Side-chain swaps in a nanobody against the ubiquitin-like domain of ubiquilin

The nanobody covered a largely hydrophobic patch of β-sheet, bordered by loops carrying basic residues, on the ubiquitin-like domain of Caenorhabditis elegans ubiquilin. All structures and effects described here came from computation, not from experiment.

Target sequence: IKVHVKSPSNKYDVEIAADASVSELKDKVLVFVPTANKEQVCIIYTGKILKDEETLTQHKIADGHTVHLVIRNQAR

Starting nanobody: EVQLVESGGGLVQPGRSLTLSCAASGFTDDDYVMGWYRQAPGKQRELVAAIFYDYIMYADSVKGRFTISRDNAKNSIYLQMNSLRPEDTALYYCARSKDFYPNGKGAYWGQGTQVTVSS

Predicted complex (target, then binder):
């Protein structure tokens, strides 16, 4: 499936399996944000911050849907 | 001690402006959603505006009139309310949670500040 990933300044398109995990989606997103590490990547859908172990299917994310990207500041 | 303290509410005429403030203290982690929610008499509490890092959500009814902002140095969020309407009359709550639509558990709420818009 194709998922649109949108941040305040950028928009990316990601091809991913329909039953993929959020962790796998984060891996695909990191290609576009090479200065971030995986712990900094947050995915938001329908007002929920998604957890790595959850799946796209659990949140009913389908082809052509848009998720929102947030990059956390580095932890101290 | 964990605290959220709202201020800035009041009685104003339609078309006027107010700024709400919420100061958060006692939290050791900044990785949360902070936001404003309101409840009018006889209605359910609804999202007004919320912020998580650089991601901001607004209710459709307030877009273009209200602006949320954050000052991390003061651990505070603000809500600038312009062009106020009688429909904006409500008790306005500040909240800190892990989601934009908190369902009560795992969220911290302030006591609320009353905003009344009346001629």

Numbering is sequential along each chain and follows no antibody scheme, and swaps always refer to the binder. At the start, F52 and Y55 of CDR2 together covered target C42, I44, I49, H68 and V70, while Y53 lay against target V70, R72 and N73. D31 of CDR1 formed a salt bridge with target R72, and F100 and Y101 of CDR3 met the target loop at G47.

In the first trial, D54S in CDR2 left the predicted grip about as tight as at the start. The aspartate had rested on target P8, whereas serine only grazed target P8 and V70, suggesting that this contact contributed little. The swap was not kept.

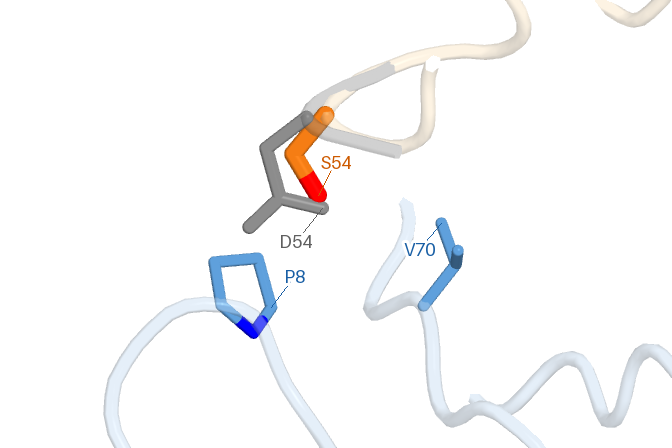
D54S beside target P8 and V70, with the old side chain gray, the new one orange and target residues blue. In every panel, a dashed line is a polar contact in that particular model; a bond that most other predictions lack is treated as absent in the text.

Introducing I56P gave a large decline in predicted binding. This CDR2 isoleucine had no lasting target contact, yet the variant could not be placed reliably. Proline may have distorted the backbone next to binder Y55.

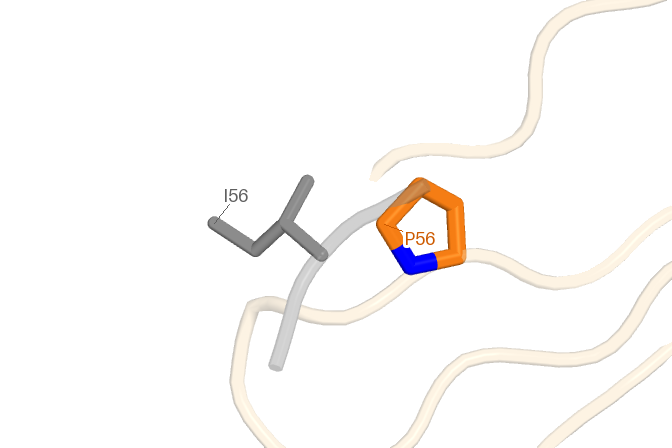
I56P, with no target residue near enough to be drawn.

After F52V/D99R/Y101F, the binder was expected to bind far more loosely, and no dependable pose emerged. F52 had covered target C42, I49 and V70, D99 had hydrogen-bonded to the target I49 backbone, and Y101 had rested on target G47. The loss could not be assigned to any one swap.

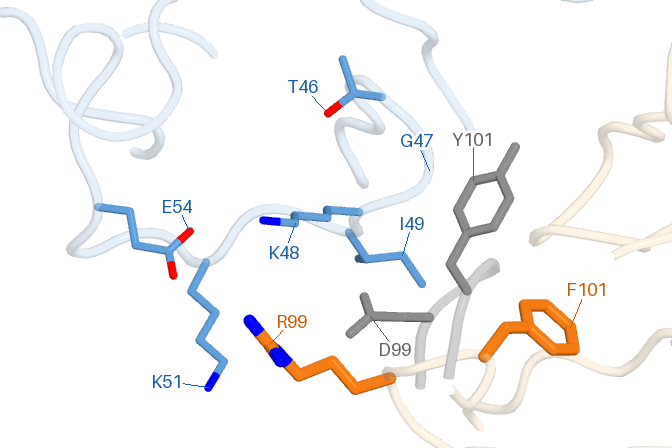
D99R/Y101F laid onto the earlier design's pose, near target T46, G47, K48 and I49.

M34E in CDR1 raised predicted binding and was carried forward. Neither methionine nor glutamate touched the target steadily, and binder D99 lost its hydrogen bond to target I49, so the contacts did not explain the gain.

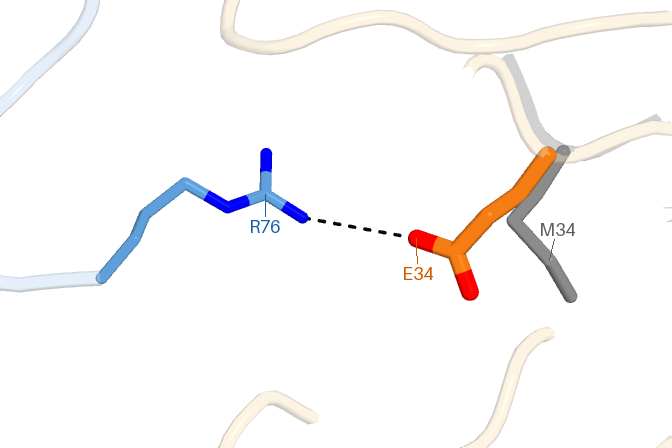
M34E, shown with target R76.

Once Y53D was made, the modelled grip was looser than that of the best design so far. Tyrosine had reached target V70, R72, N73 and, in this design, R76; aspartate kept only the first two. Binder D31 also stopped packing against target R72. Although binder F52 and D99 gained contacts, a negative charge apparently could not replace the ring's broad surface.

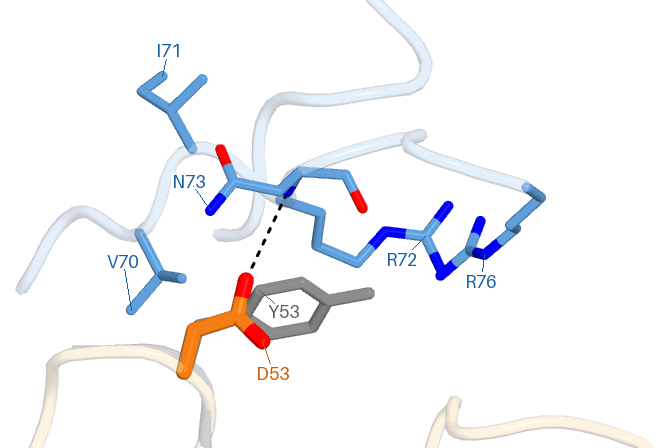
Y53D among target V70, R72, N73 and R76.

Introducing Y53M also brought a decline in computed binding. Methionine likewise reached only target V70 and R72, and binder D31 again lost its packing. A flexible hydrophobic chain thus seemed a poor substitute for tyrosine.

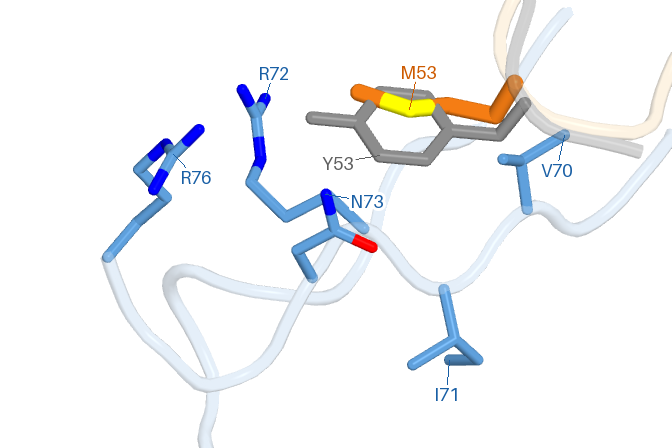
Y53M among target V70, R72, N73 and R76.

After D31E/F100I/Y101M, the binder was predicted to bind more loosely. E31 preserved the salt bridge to target R72, and I100 the backbone hydrogen bond to target G47. However, I100 no longer reached target I44 and M101 made no stable contact, which pointed to the missing CDR3 rings without isolating either.

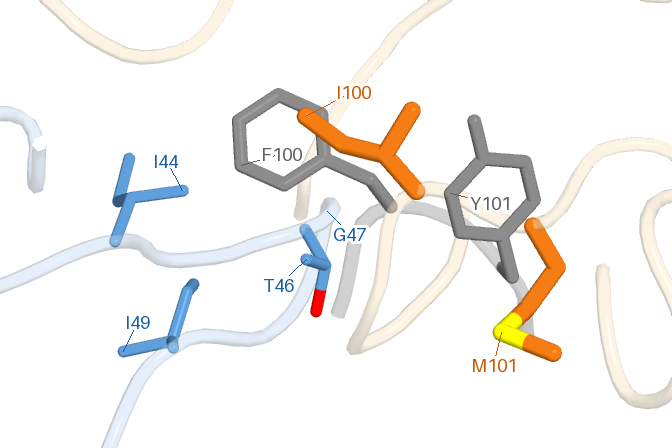
F100I/Y101M near target I44, T46, G47 and I49.

D30E in CDR1 kept predicted binding steady and was not retained. The longer side chain settled against target R76, which aspartate had only brushed, and binder R70 also met that arginine. Extra contact at this edge appeared to be worth little.

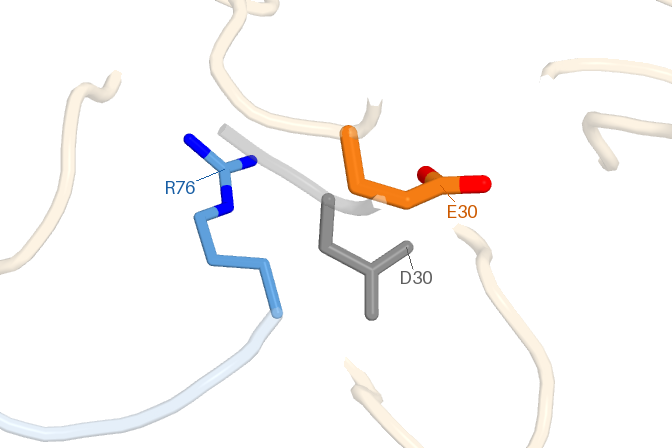
D30E beside target R76.

With F100T, the modelled grip loosened. Threonine kept the backbone hydrogen bond to target G47 and added another bond to that residue, but lost target I44. This single swap suggested that covering the hydrophobic isoleucine mattered more than an additional polar bond.

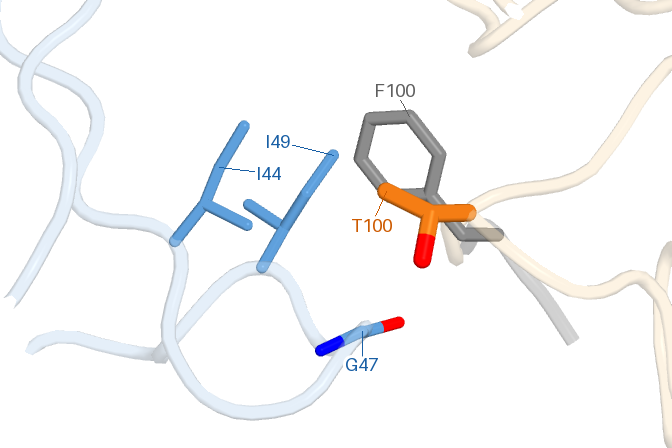
F100T near target I44, G47 and I49.

Introducing Y53R produced a large decline in predicted binding. Where tyrosine had spanned target V70, R72, N73 and R76, the variant had no trustworthy placement. Beyond the loss of the ring, repulsion from the two target arginines may have made this swap costlier than aspartate or methionine.

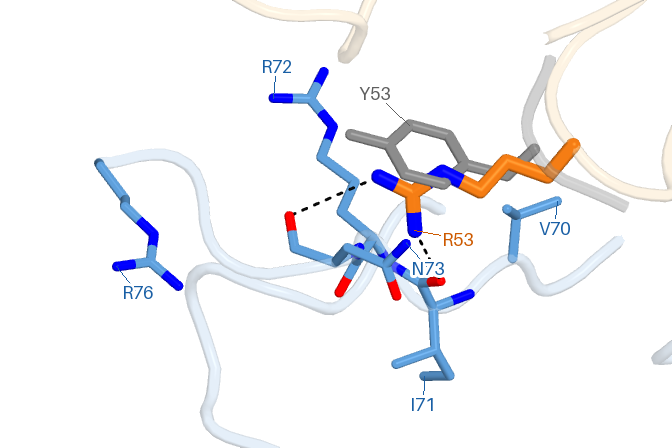
Y53R among target V70, R72, N73 and R76.

After Y101D, the binder was expected to bind more loosely. Tyrosine had lain on target G47, whereas aspartate found no steady partner, and the return of the bond from binder D99 to target I49 did not compensate. Glycine leaves its backbone exposed, which probably suited a flat ring.

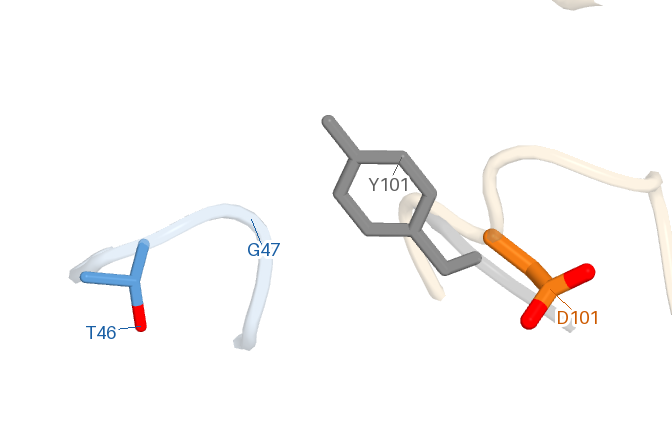
Y101D beside target T46 and G47.

D31W/Y32W/G104D raised computed binding, and all three swaps joined M34E in the best design so far. W31 gave up the salt bridge but lay against both I49 and R72 of the target. Binder D30 took over the pairing with R72, and binder F52 extended onto target I44 and R72. W32 only grazed target R76, and position 104 in CDR3 had no steady contact before or after. Wider packing with the charge pairing preserved was a plausible cause, although no swap was tested alone.

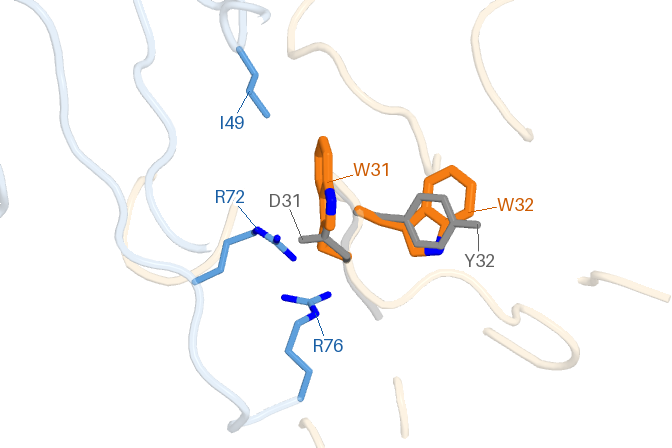
D31W/Y32W near target I49, R72 and R76.

Once W31F/Y53T/F100S was made, the predicted grip was far looser, and the binder could not be positioned with confidence. All three side chains shrank, having together covered target I44, G47, I49, V70, R72 and R76. The result agreed with the single swaps at 53 and 100 but left the effect of W31F unknown.

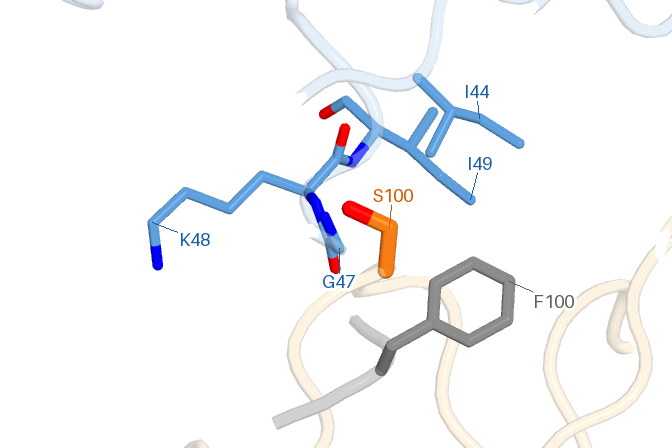
F100S laid onto the earlier design's pose, near target I44, G47, K48 and I49.

Introducing W31Q/D99Q/F100H gave a large decline in modelled binding. Q31 hydrogen-bonded to target R72 but lost I49, H100 held target G47 but lost I44, and binder F52 withdrew from target I44 and R72. New contacts, including those of Q99 and Y101 with target K48, apparently could not offset the reduced hydrophobic coverage.

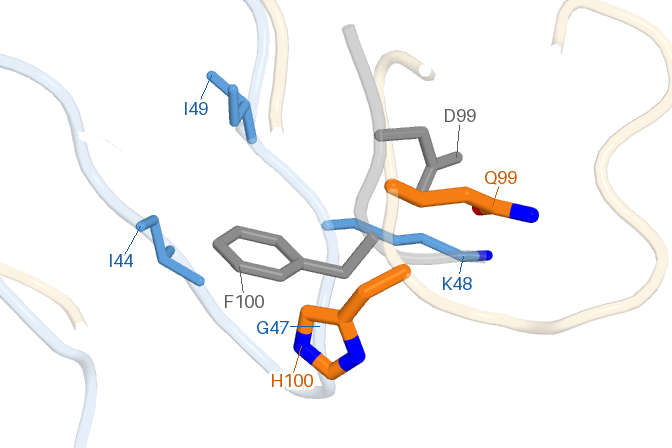
D99Q/F100H near target I44, G47, K48 and I49.

After K98D in CDR3, the binder was predicted to bind far more loosely and had no reliable pose. Lysine had only skimmed target I49, so direct contact did not explain the loss. Reversing the charge next to binder D99 may have disturbed the loop.

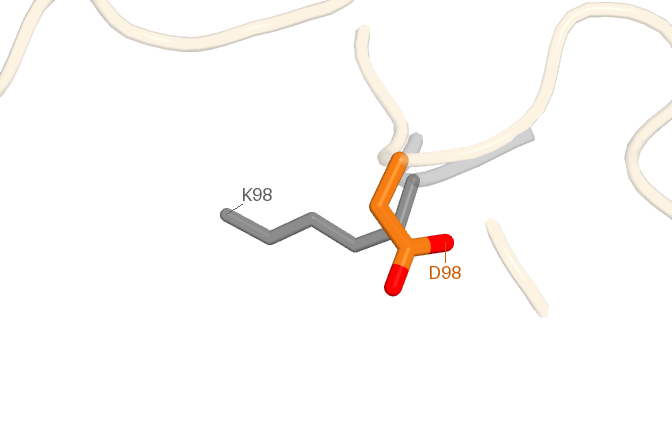
K98D, with no target residue near enough to be drawn.

W31D/W32Y/Y101D lowered predicted binding. D31 regained its salt bridge to target R72 as binder D30 lost its own, while the packing of W31 and the extra reach of F52 disappeared. Neither Y32 nor D101 held a target contact. Because Y101D had been unfavorable alone, the cost of the two reversions remained uncertain.

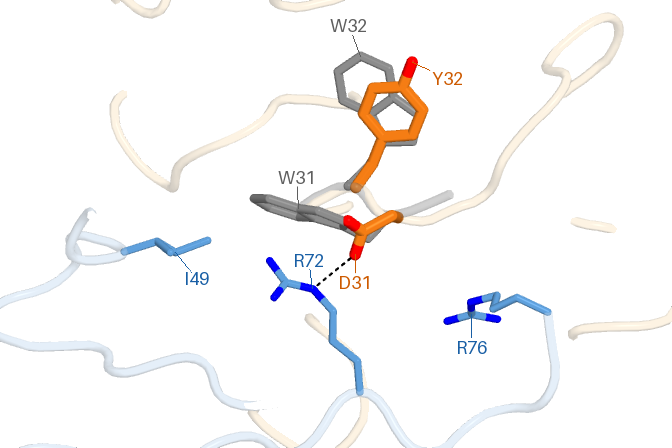
W31D/W32Y near target I49, R72 and R76.

With K105R, the computed grip was about as tight as that of the best design so far. This CDR3 swap conserved the charge, and neither side chain engaged the target steadily. It was not kept.

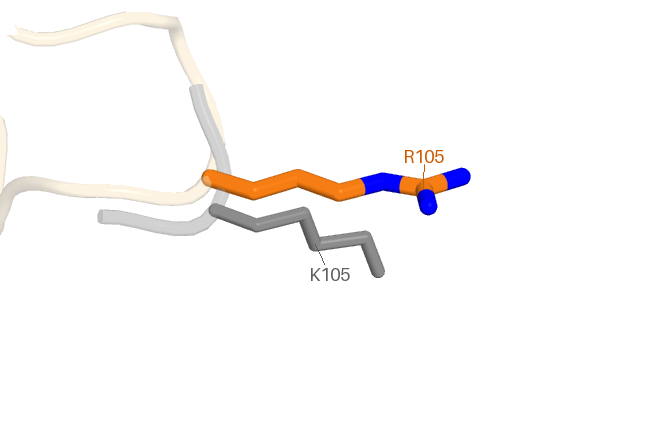
K105R, with no target residue near enough to be drawn.

Introducing D99E gave an improvement in predicted binding, and the swap was carried forward. Both acids made only glancing contact with target G47 and K48. Glutamate might have brought its charge nearer that lysine, but no new contact accounted for the gain.

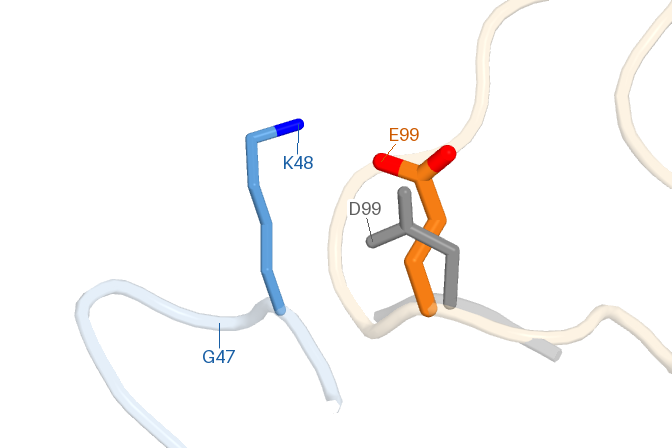
D99E beside target G47 and K48.

After V33I/E99D/K105R, the binder was expected to bind more loosely. I33 in CDR1 pressed on target I49, which valine had only brushed, D99 formed a salt bridge with target K48, and R105 remained unengaged. These added contacts did not explain the decline. Undoing D99E may have contributed, but V33I was never tested alone.

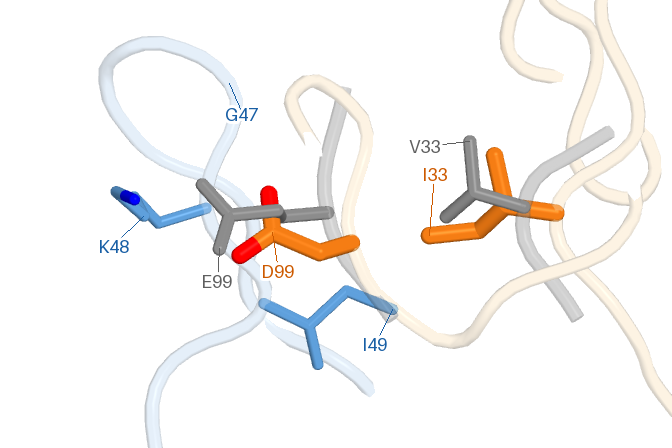
V33I/E99D near target G47, K48 and I49.

The best design overall carried D31W/Y32W/M34E/D99E/G104D. It was predicted to bind far better than the starting nanobody, with moderate confidence in the modelled interface.

Final nanobody: EVQLVESGGGLVQPGRSLTLSCAASGFTDDWWVEGWYRQAPGKQRELVAAIFYDYIMYADSVKGRFTISRDNAKNSIYLQMNSLRPEDTALYYCARSKEFYPNDKGAYWGQGTQVTVSS

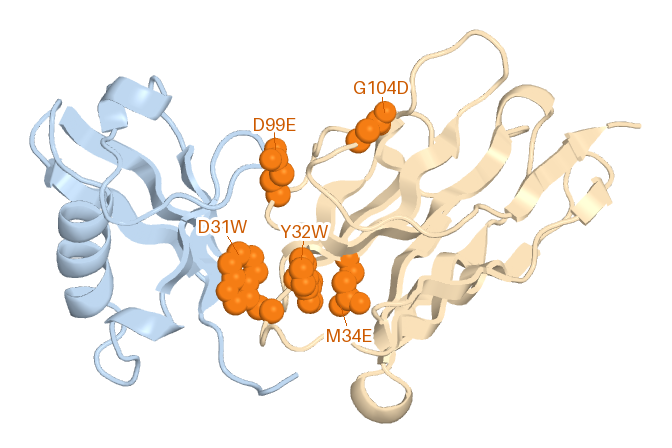
The final complex, with the target pale blue, the binder pale orange and the side chains that differ from the start as orange spheres.

On this target, the predictions favored aromatic coverage of the hydrophobic patch. Binder F52 and Y55 lay over target C42, I44, I49, H68 and V70, although neither was swapped alone. Single swaps supported tyrosine at 53 against target V70 and R72, phenylalanine at 100 reaching target I44 while its backbone bonded to G47, and tyrosine at 101 over that glycine. As part of a combined change, the predictions also favored tryptophan at 31 across target I49 and R72, with binder D30 supplying the salt bridge. Glutamate was preferred at 34 and 99, for reasons the contacts did not reveal.

The predictions argued against replacing the rings at binder positions 53, 100 and 101 with small polar or flexible side chains, even where a hydrogen bond was gained. They weighed most heavily, among single swaps, against arginine at 53, proline at 56 and aspartate at 98, the last two at positions that had little or no contact with the target.